# Minibinder design against a ribosome recycling factor domain

The target is a ribosome recycling factor domain-containing protein from Candidatus Colwellbacteria.

Target sequence: MSNLSAFEQKLKIVTDGLREELSGIRTNRPTTKLVENVTVDYLGSILTIRQVATINIEPPRDIVITPWDKGALPMIEKALGEAGLGLSISPQGTIIRCKLPEMTQERVAELGKLVKSSAESSKIKIRMMRDEANKGVKDMKDEDEKFRTKESVQKQVDIANRTIESLVEAKLKEFQE

Starting binder: MVEAIKSAIRAYERSYRELAASPEGRTPEGQELLEIPAEVIPILYRQLRIAKRRERERRRHGQ

Modelled complex:
């Protein structure tokens, strides 16, 4: 029936909405964007880190900067220190390692509450949608069709709820790494 | 300053040649990296000309 297909589509809209909402909750993870546009006074020219070095991410919290010209190390170190990025800057031979601080337990708990609240809101929406769909089923005259439609509605709801639980579990695991 | 700039130019040119000859240089990521020496080397040559001019002026002033 096309109304079962419409119901499945509505459930997908809810679970996709949660996925997008959770993707907007930021973790303290390294990205090249943190450093790549920092300017360096390099031999009389103002260049960006991207122009004087290659930038690599070493999980969980490290940004590794490898200069094209090893003579640039002191200039890059000075520029990173002056940029006030909140990173621990450590020269190590021919590279510079920038380390992000760990997220505090208080911050993790705060974000965890946000994730769980968003998931609960989605589950409430799905419950309401199930109840509405079941009201539409009572107008069916064939008792076998009525039963199978209710069973299909509940099966789709169970899948959506499992999707929500998977999204929450994955996001909370990000906070603990 | 002149020698530091010459050394920088050599470092960028060497890294360009090595990357361009490597399998990594054939990837889309490597091709993006190769654009950086092409962008920076002209800037370094400009700085080299300025540094050479300043060195000649200091020698003339010191007479």
């Amino acid at each position: 029936m096309s109304n079962l297909s419409a119901f499945e589509q509505k459930l997908k809209i809810v679970t996709d909405g949660l996925r997008e909402e959770l993707s907007g909750i930021r973790t303290n993870r390294p990205t090249t964007k943190l450093v790549e546009n920092v300017t360096v006074d390099y031999l009389g020219s103002i260049l960006t880190i991207r122009q004087v070095a290659t930038i690599n991410i070493e999980p969980p919290r490290d940004i590794v900067i490898t200069p094209w010209d090893k003579g640039a190390l002191p200039m890059i170190e000075k520029a990173l220190g002056e940029a006030g990025l909140g990173l621990s800057i450590s020269p190590q031979g021919t590279i510079i390692r920038c380390k992000l601080p760990e997220m505090t337990q208080e911050r993790v708990a705060e974000l965890g509450k946000l994730v769980k609240s968003s998931a609960e809101s989605s589950k409430i929406k799905i419950r309401m949608m199930r109840d509405e769909a079941n009201k539409g089923v009572k107008d069916m005259k064939d008792e076998d069709e009525k039963f199978r439609t209710k069973e299909s509605v509940q099966k789709q709801v169970d899948i959506a709820n499992r999707t929500i639980e998977s999204l929450v579990e994955a996001k909370l695991k990000e906070f603990q790494e | 300053m002149v020698e530091a700039i010459k050394s920088a130019i050599r470092a960028y040119e060497r890294s360009y040649r090595e990357l361009a000859a490597s399998p990594e240089g054939r990837t889309p990521e490597g091709q993006e990296l190769l654009e950086i020496p092409a962008e920076v080397i002209p800037i370094l040559y400009r700085q080299l000309r300025i540094a050479k001019r300043r060195e000649r002026e200091r020698r003339r002033h010191g007479q």

Nothing here is measured: all structures and binding effects are computational predictions.

## The Q51 and W68 surface

Swapping in S15H/I36Y/E39L is predicted to leave the starting design a weaker binder. H15 adds a hydrogen bond to target W68, and Y36 adds one to target R50. However, position 36 loses W68, and leucine cannot replace E39's hydrogen bond to target Q51. These losses may outweigh the gains.

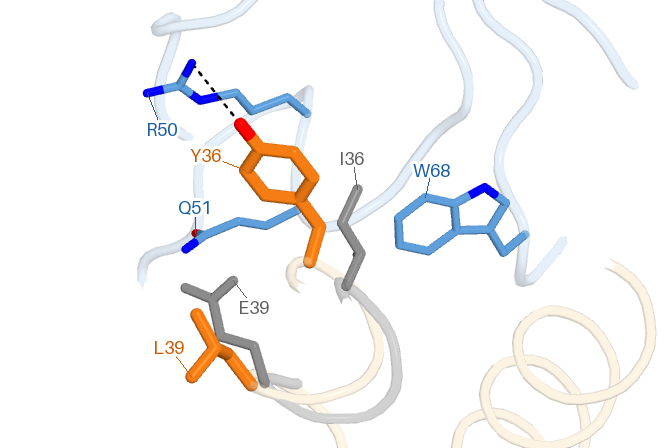
I36Y and E39L near target R50, Q51 and W68, with old side chains gray, new ones orange and target residues blue. Only one of the repeated predictions is pictured each time, with dashes for its possible hydrogen bonds; the description keeps to bonds found in a majority of the models.

Note: A11H/Y12V/V40Q is expected to weaken the complex greatly. No reliable placement emerges, so only the old contacts offer clues. On binder helix 1, A11 meets target D69, while Y12 lies against target Y42 and W68 and hydrogen-bonds to the Q51 backbone. Valine probably cannot span that site. Glutamine also makes V40's contact point with target Q51 polar.

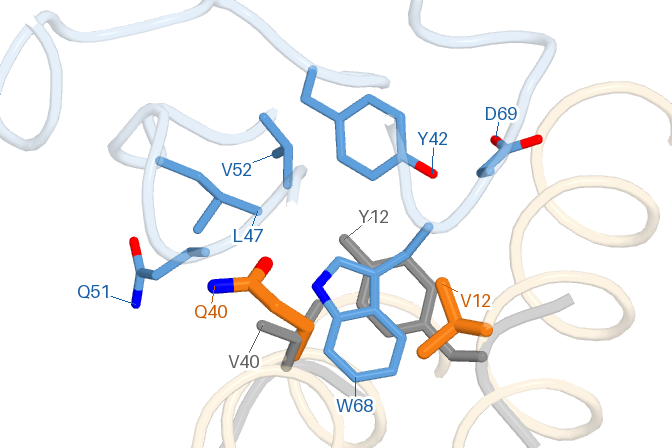
Y12V and V40Q overlaid on the parent pose, near target Y42, Q51, W68 and D69.

Carrying A11G/Y12F/L44N, the modelled complex appears far less stable than with the parent sequence, and its arrangement is uncertain. Phenylalanine keeps Y12's ring but lacks its hydroxyl. Glycine can loosen a helix, and asparagine removes the nonpolar side chain that L44 sets against target Y42. Any of these could contribute.

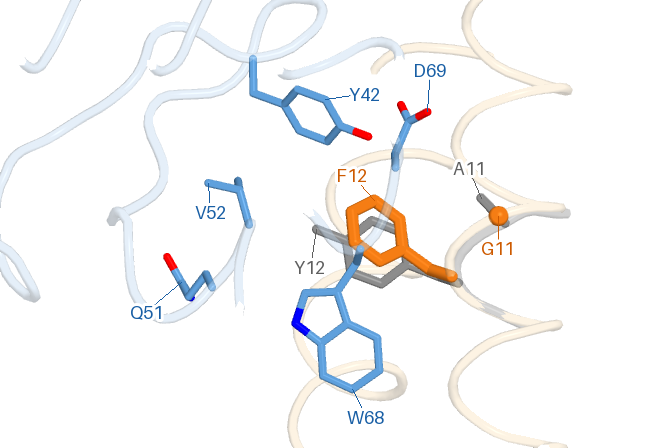
Y12F and A11G overlaid on the parent pose, near target Y42, Q51, W68 and D69.

A11R/S15R/V40S is worth a look, because it sharply impairs predicted binding. R11 forms a salt bridge with target D69, while R15 and S40 hydrogen-bond to the backbone of target W68 and Q51, respectively. Yet binder Y12 loses its own bond to Q51, and I36 leaves target R50 and Q51. The new polar links seem to displace more useful contacts.

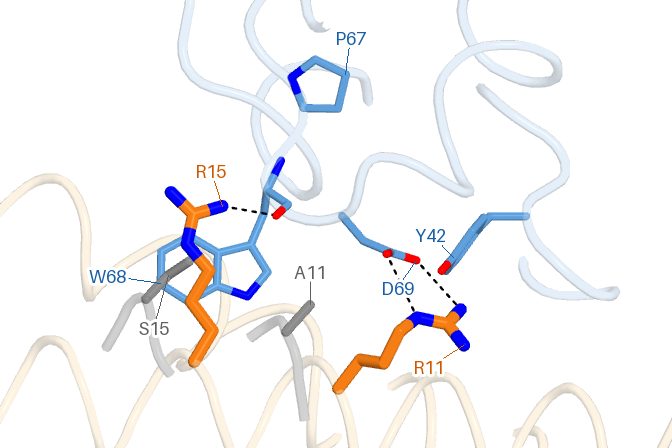
A11R and S15R near target Y42, P67, W68 and D69.

## The edges of W68

Our model estimates that A11F/L33E/I43V does not appreciably change binding. F11 trades target D69 for W68, E33 gives up a marginal contact, and V43 stays peripheral. Binder Y12 loses target Y42 but gains a hydrogen bond to W68, which S15 and I36 leave. The rearrangement apparently evens out, and the parent sequence stays.

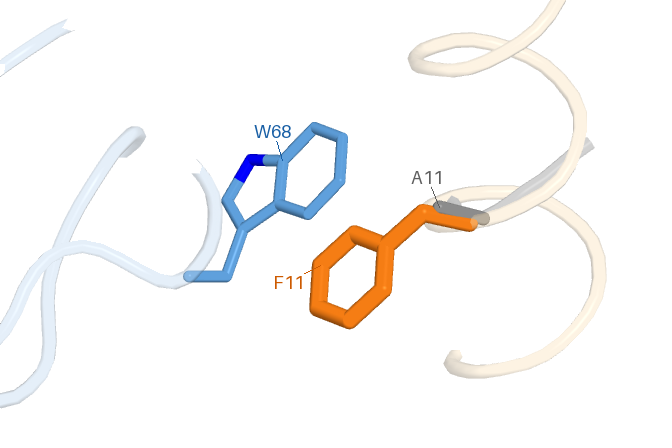
A11F beside target W68, with the old binder overlaid on the new pose.

If the binder takes on A8V/L33T/P37I, its predicted engagement will likely be severely impaired. V8 fits more closely against target Y42 and L43, and T33 and I37 both touch target W68. Meanwhile, binder M1, A11 and E39 lose target L43, D69 and Q51, respectively. Valine may wedge helix 1 out of place, although the mutations are not tested separately.

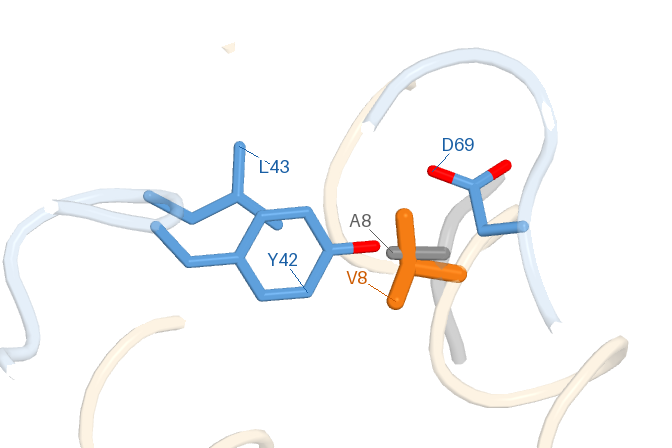
A8V near target Y42, L43 and D69.

Swapping in S15N/Y16W/P37M is predicted to make a stronger binder. N15 and M37 still rest against target W68, and position 16 remains off the interface. Binder L33 settles against W68 too, and E32 gains a salt bridge to target R50, although E39's bond to Q51 disappears. Replacing proline may regularize helix 2 while offering the indole a flexible nonpolar partner. This design becomes the parent sequence.

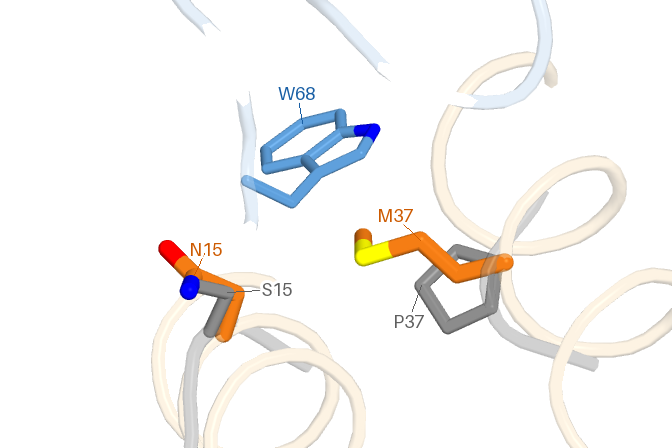
S15N and P37M beside target W68.

Note: L33R/M37Y is expected to leave the complex about as strong as before. Both new side chains contact target W68, as an arginine's long stem and a tyrosine's ring readily can. Position 33 loses target T54 and binder N15 loses W68, while E39 regains target Q51. With no clear benefit, neither mutation is kept.

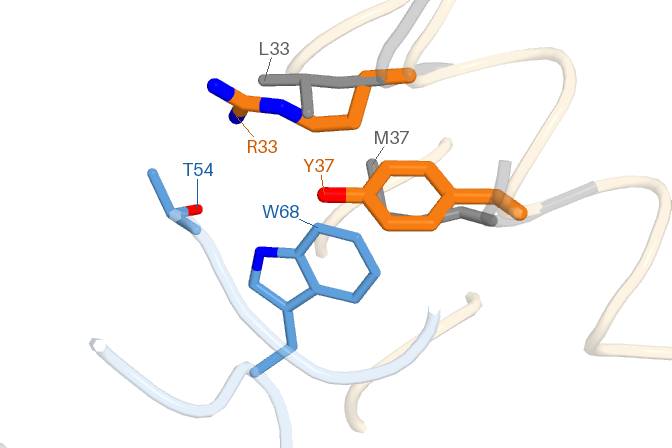
L33R and M37Y near target T54 and W68.

## The Y42–S45 turn and its neighbors

Carrying L44F/Q47R, the modelled complex appears about as stable as with the parent sequence, which is retained. The larger F44 reaches target L43 and L47 as well as Y42, but binder Y12 loses Y42. R47 stays against target G44 without glutamine's hydrogen bond to S45. Broader nonpolar contact may simply offset these losses.

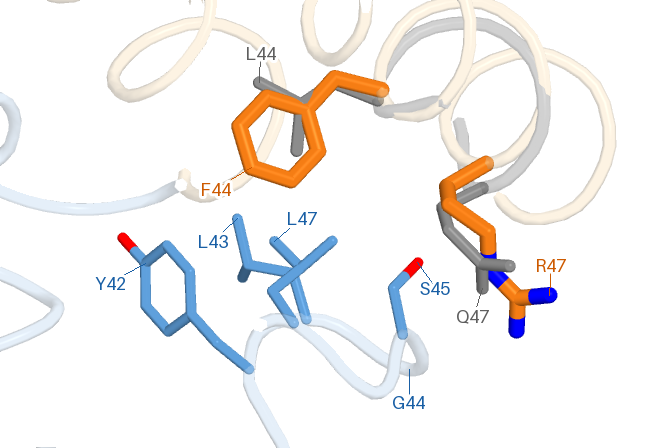
Q47R and L44F near target Y42, L43, G44, S45 and L47.

Y12A/M37D/V40Q deserves a look, because it greatly reduces predicted binding. The model cannot place this binder with confidence. Alanine removes the ring between target Y42 and W68, aspartate puts a charge where methionine met W68, and V40 again turns polar. Loss of the nonpolar center is a plausible cause.

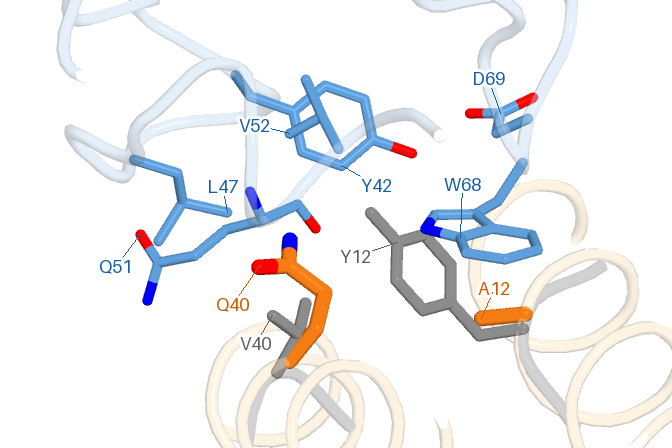
Y12A and V40Q overlaid on the parent pose, near target Y42, Q51, W68 and D69.

Our model estimates that A4R/Q47N boosts binding. N47 keeps the hydrogen bond to target S45 and exchanges contact with G44 for a hydrogen bond to the target L43 backbone. The shorter amide seems well matched to this turn. Like alanine before it, R4 only grazes L43 here, but a contribution cannot be excluded. Both mutations enter the parent sequence.

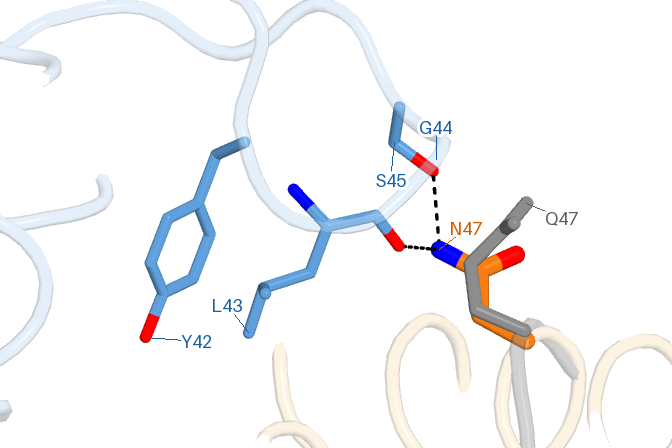
Q47N near target Y42, L43, G44 and S45.

If the binder takes on I5W/Y12I, its predicted engagement will likely be far poorer. No dependable pose results. Tryptophan may be too bulky where I5 meets target L43, and isoleucine, though nonpolar, supplies neither Y12's aromatic face nor its bond to the target Q51 backbone.

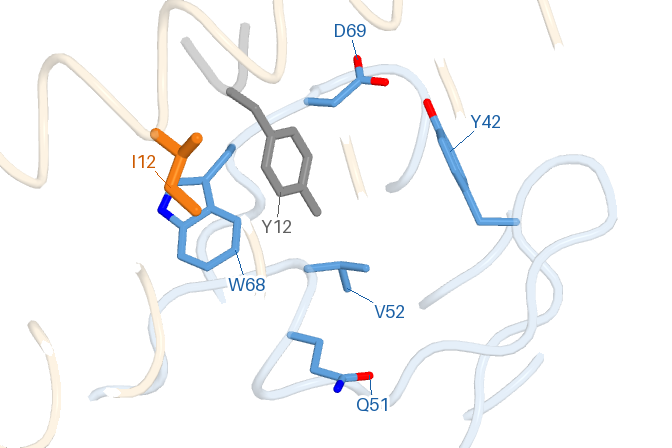
Y12I near target Y42, Q51, V52, W68 and D69.

## D69 and the L43 flank

Swapping in A11G/L33M is predicted to leave a much weaker binder. M33 preserves contact with target W68, but G11 no longer reaches target D69. Binder I5 also loses target L43, and N15 loses W68. These losses all lie along helix 1, suggesting that alanine's methyl group or helix preference helps seat it.

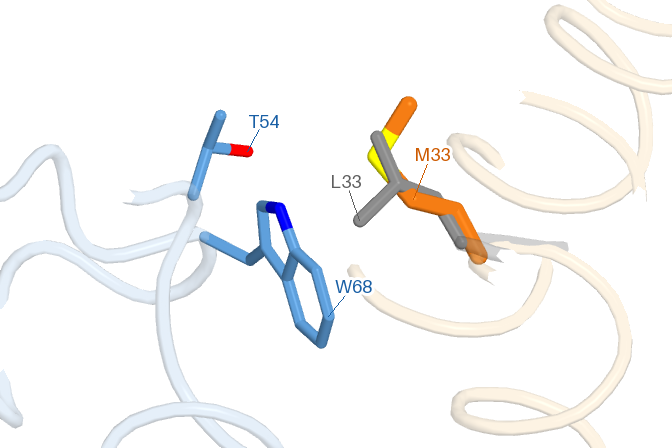
L33M near target T54 and W68.

Note: A8G/E32D/I43L is expected to weaken the complex. G8 exchanges alanine's contact with target D69 for a backbone hydrogen bond to target Y42. The shorter D32 drops the salt bridge to target R50, and binder L43 remains marginal. Binder I36 also loses target W68, and extra contacts from V40, L44 and N47 apparently fail to compensate.

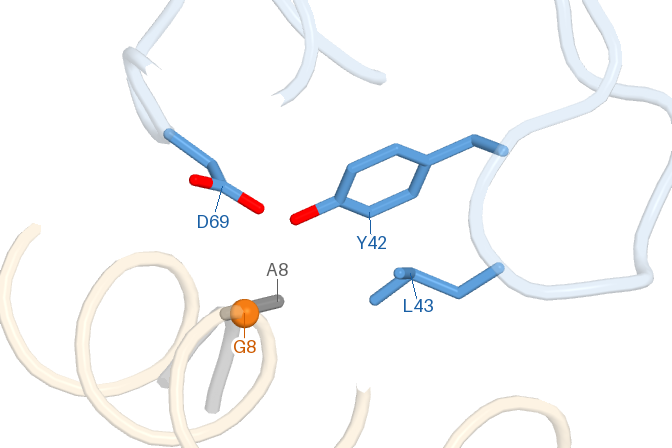
A8G near target Y42, L43 and D69.

Carrying A8H/E39Y, the modelled complex appears less stable than with the parent sequence. H8 hydrogen-bonds to target D69 and reaches L43 and G71, while position 39 still only brushes target Q51. Binder I5 and I36 lose target L43 and W68, respectively, so fitting the histidine may disturb packing elsewhere.

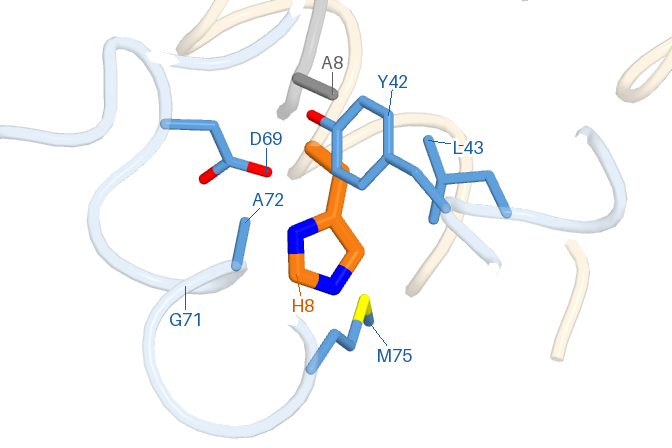
A8H near target Y42, L43, D69, G71, A72 and M75.

## From R50 and I55 to W68

W16H/L33Y/H61N merits a look, because it improves predicted binding. Y33 keeps leucine's contact with target W68, adds T54 and hydrogen-bonds to the backbone of target I55. Positions 16 and 61 have no lasting target contact before or after. Tyrosine's long ring and terminal hydroxyl are thus the likeliest explanation, though not isolated. All three mutations join the parent sequence.

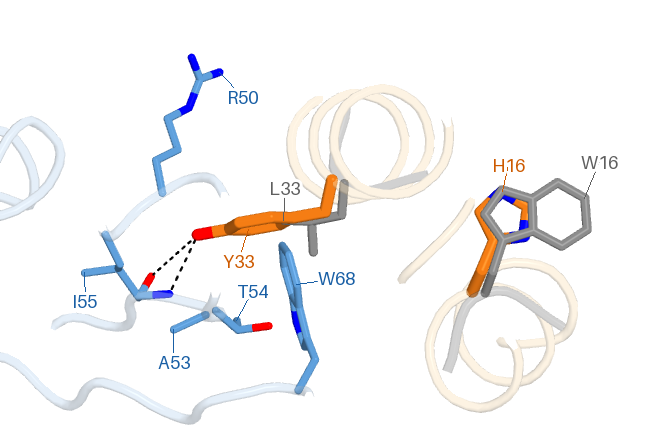
L33Y and W16H, shown with target R50, A53, T54, I55 and W68.

Our model estimates that N15Y/I36R/L44Y greatly diminishes binding, leaving the pose unresolved. Tyrosine replaces the compact N15, which in the parent sequence hydrogen-bonds to the target W68 backbone. Arginine brings positive charge to I36's site beside target R50, and Y44 adds bulk at target Y42. Repulsion and crowding are both possible.

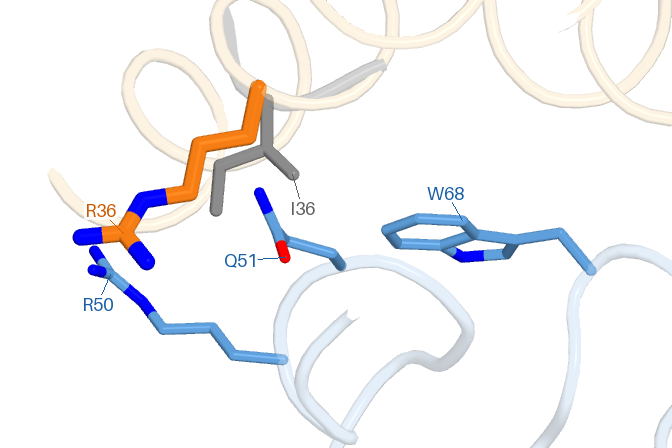
I36R overlaid on the parent pose, near target R50, Q51 and W68.

If the binder takes on A11F/Y12L/E32D, its predicted engagement will likely be heavily impaired. F11 and L12 both touch target W68, but position 12 loses target Y42 and the Q51 backbone bond. D32 scarcely reaches target R50, and binder N15 comes off W68. An earlier design tolerates A11F, so suspicion falls more on the other mutations.

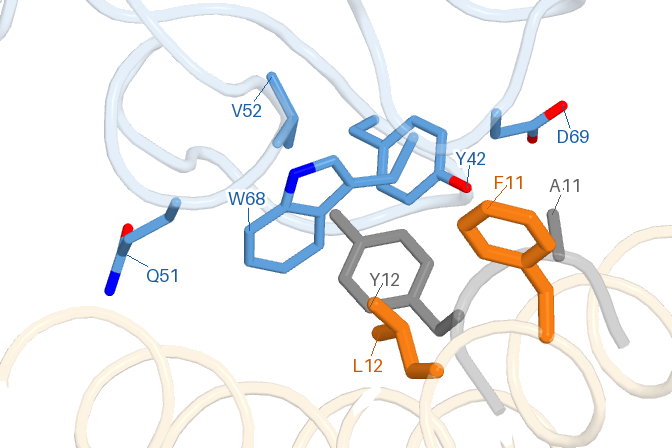
Y12L and A11F near target Y42, Q51, V52, W68 and D69.

## What the target wants

The best design carries A4R/S15N/Y16H/L33Y/P37M/Q47N/H61N. It is predicted to bind far better than the starting sequence, with a confidently modelled interface.

Final binder: MVERIKSAIRAYERNHRELAASPEGRTPEGQEYLEIMAEVIPILYRNLRIAKRRERERRRNGQ

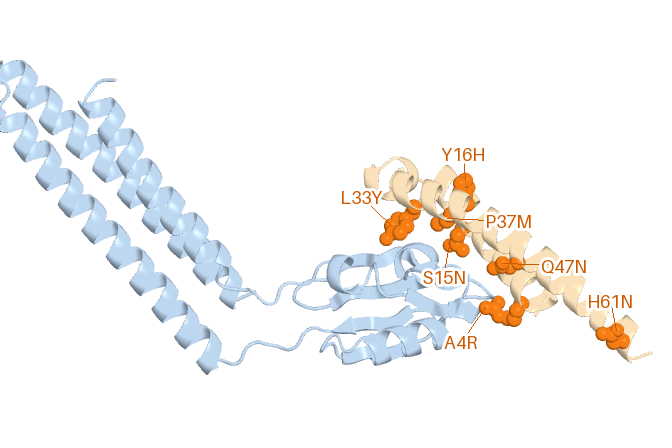
The whole final complex, with the target pale blue, the binder pale orange and side chains that differ from the start as orange spheres.

The predictions favor a binder that surrounds target W68. Tyrosine at binder position 12 appears central, bridging target Y42 and W68 while bonding to the Q51 backbone. Every design that replaces it fares far worse, though always alongside other mutations. Binder Y33, I36 and M37 supply further packing around W68, with Y33 also bonding to the target I55 backbone. Nonpolar V40 and L44 cover target Q51 and Y42, and M1 and I5 cover target L43.

Around that center, the predictions favor polar side chains of the right length: asparagine at binder 15 for the target W68 backbone, asparagine at 47 for the target L43 backbone and S45, and glutamate at 32 for target R50. In the final model, binder R4 also forms a salt bridge with target D69.

They favor keeping alanine at binder positions 8 and 11, although phenylalanine at 11 can be tolerated. They argue against glycine at either site, polar residues at 40, arginine at 36 and aspartate at 32 or 37, all judged from combined mutations. Above all, a new hydrogen bond or salt bridge seems a poor trade when it displaces existing contacts with target L43, Q51 or W68.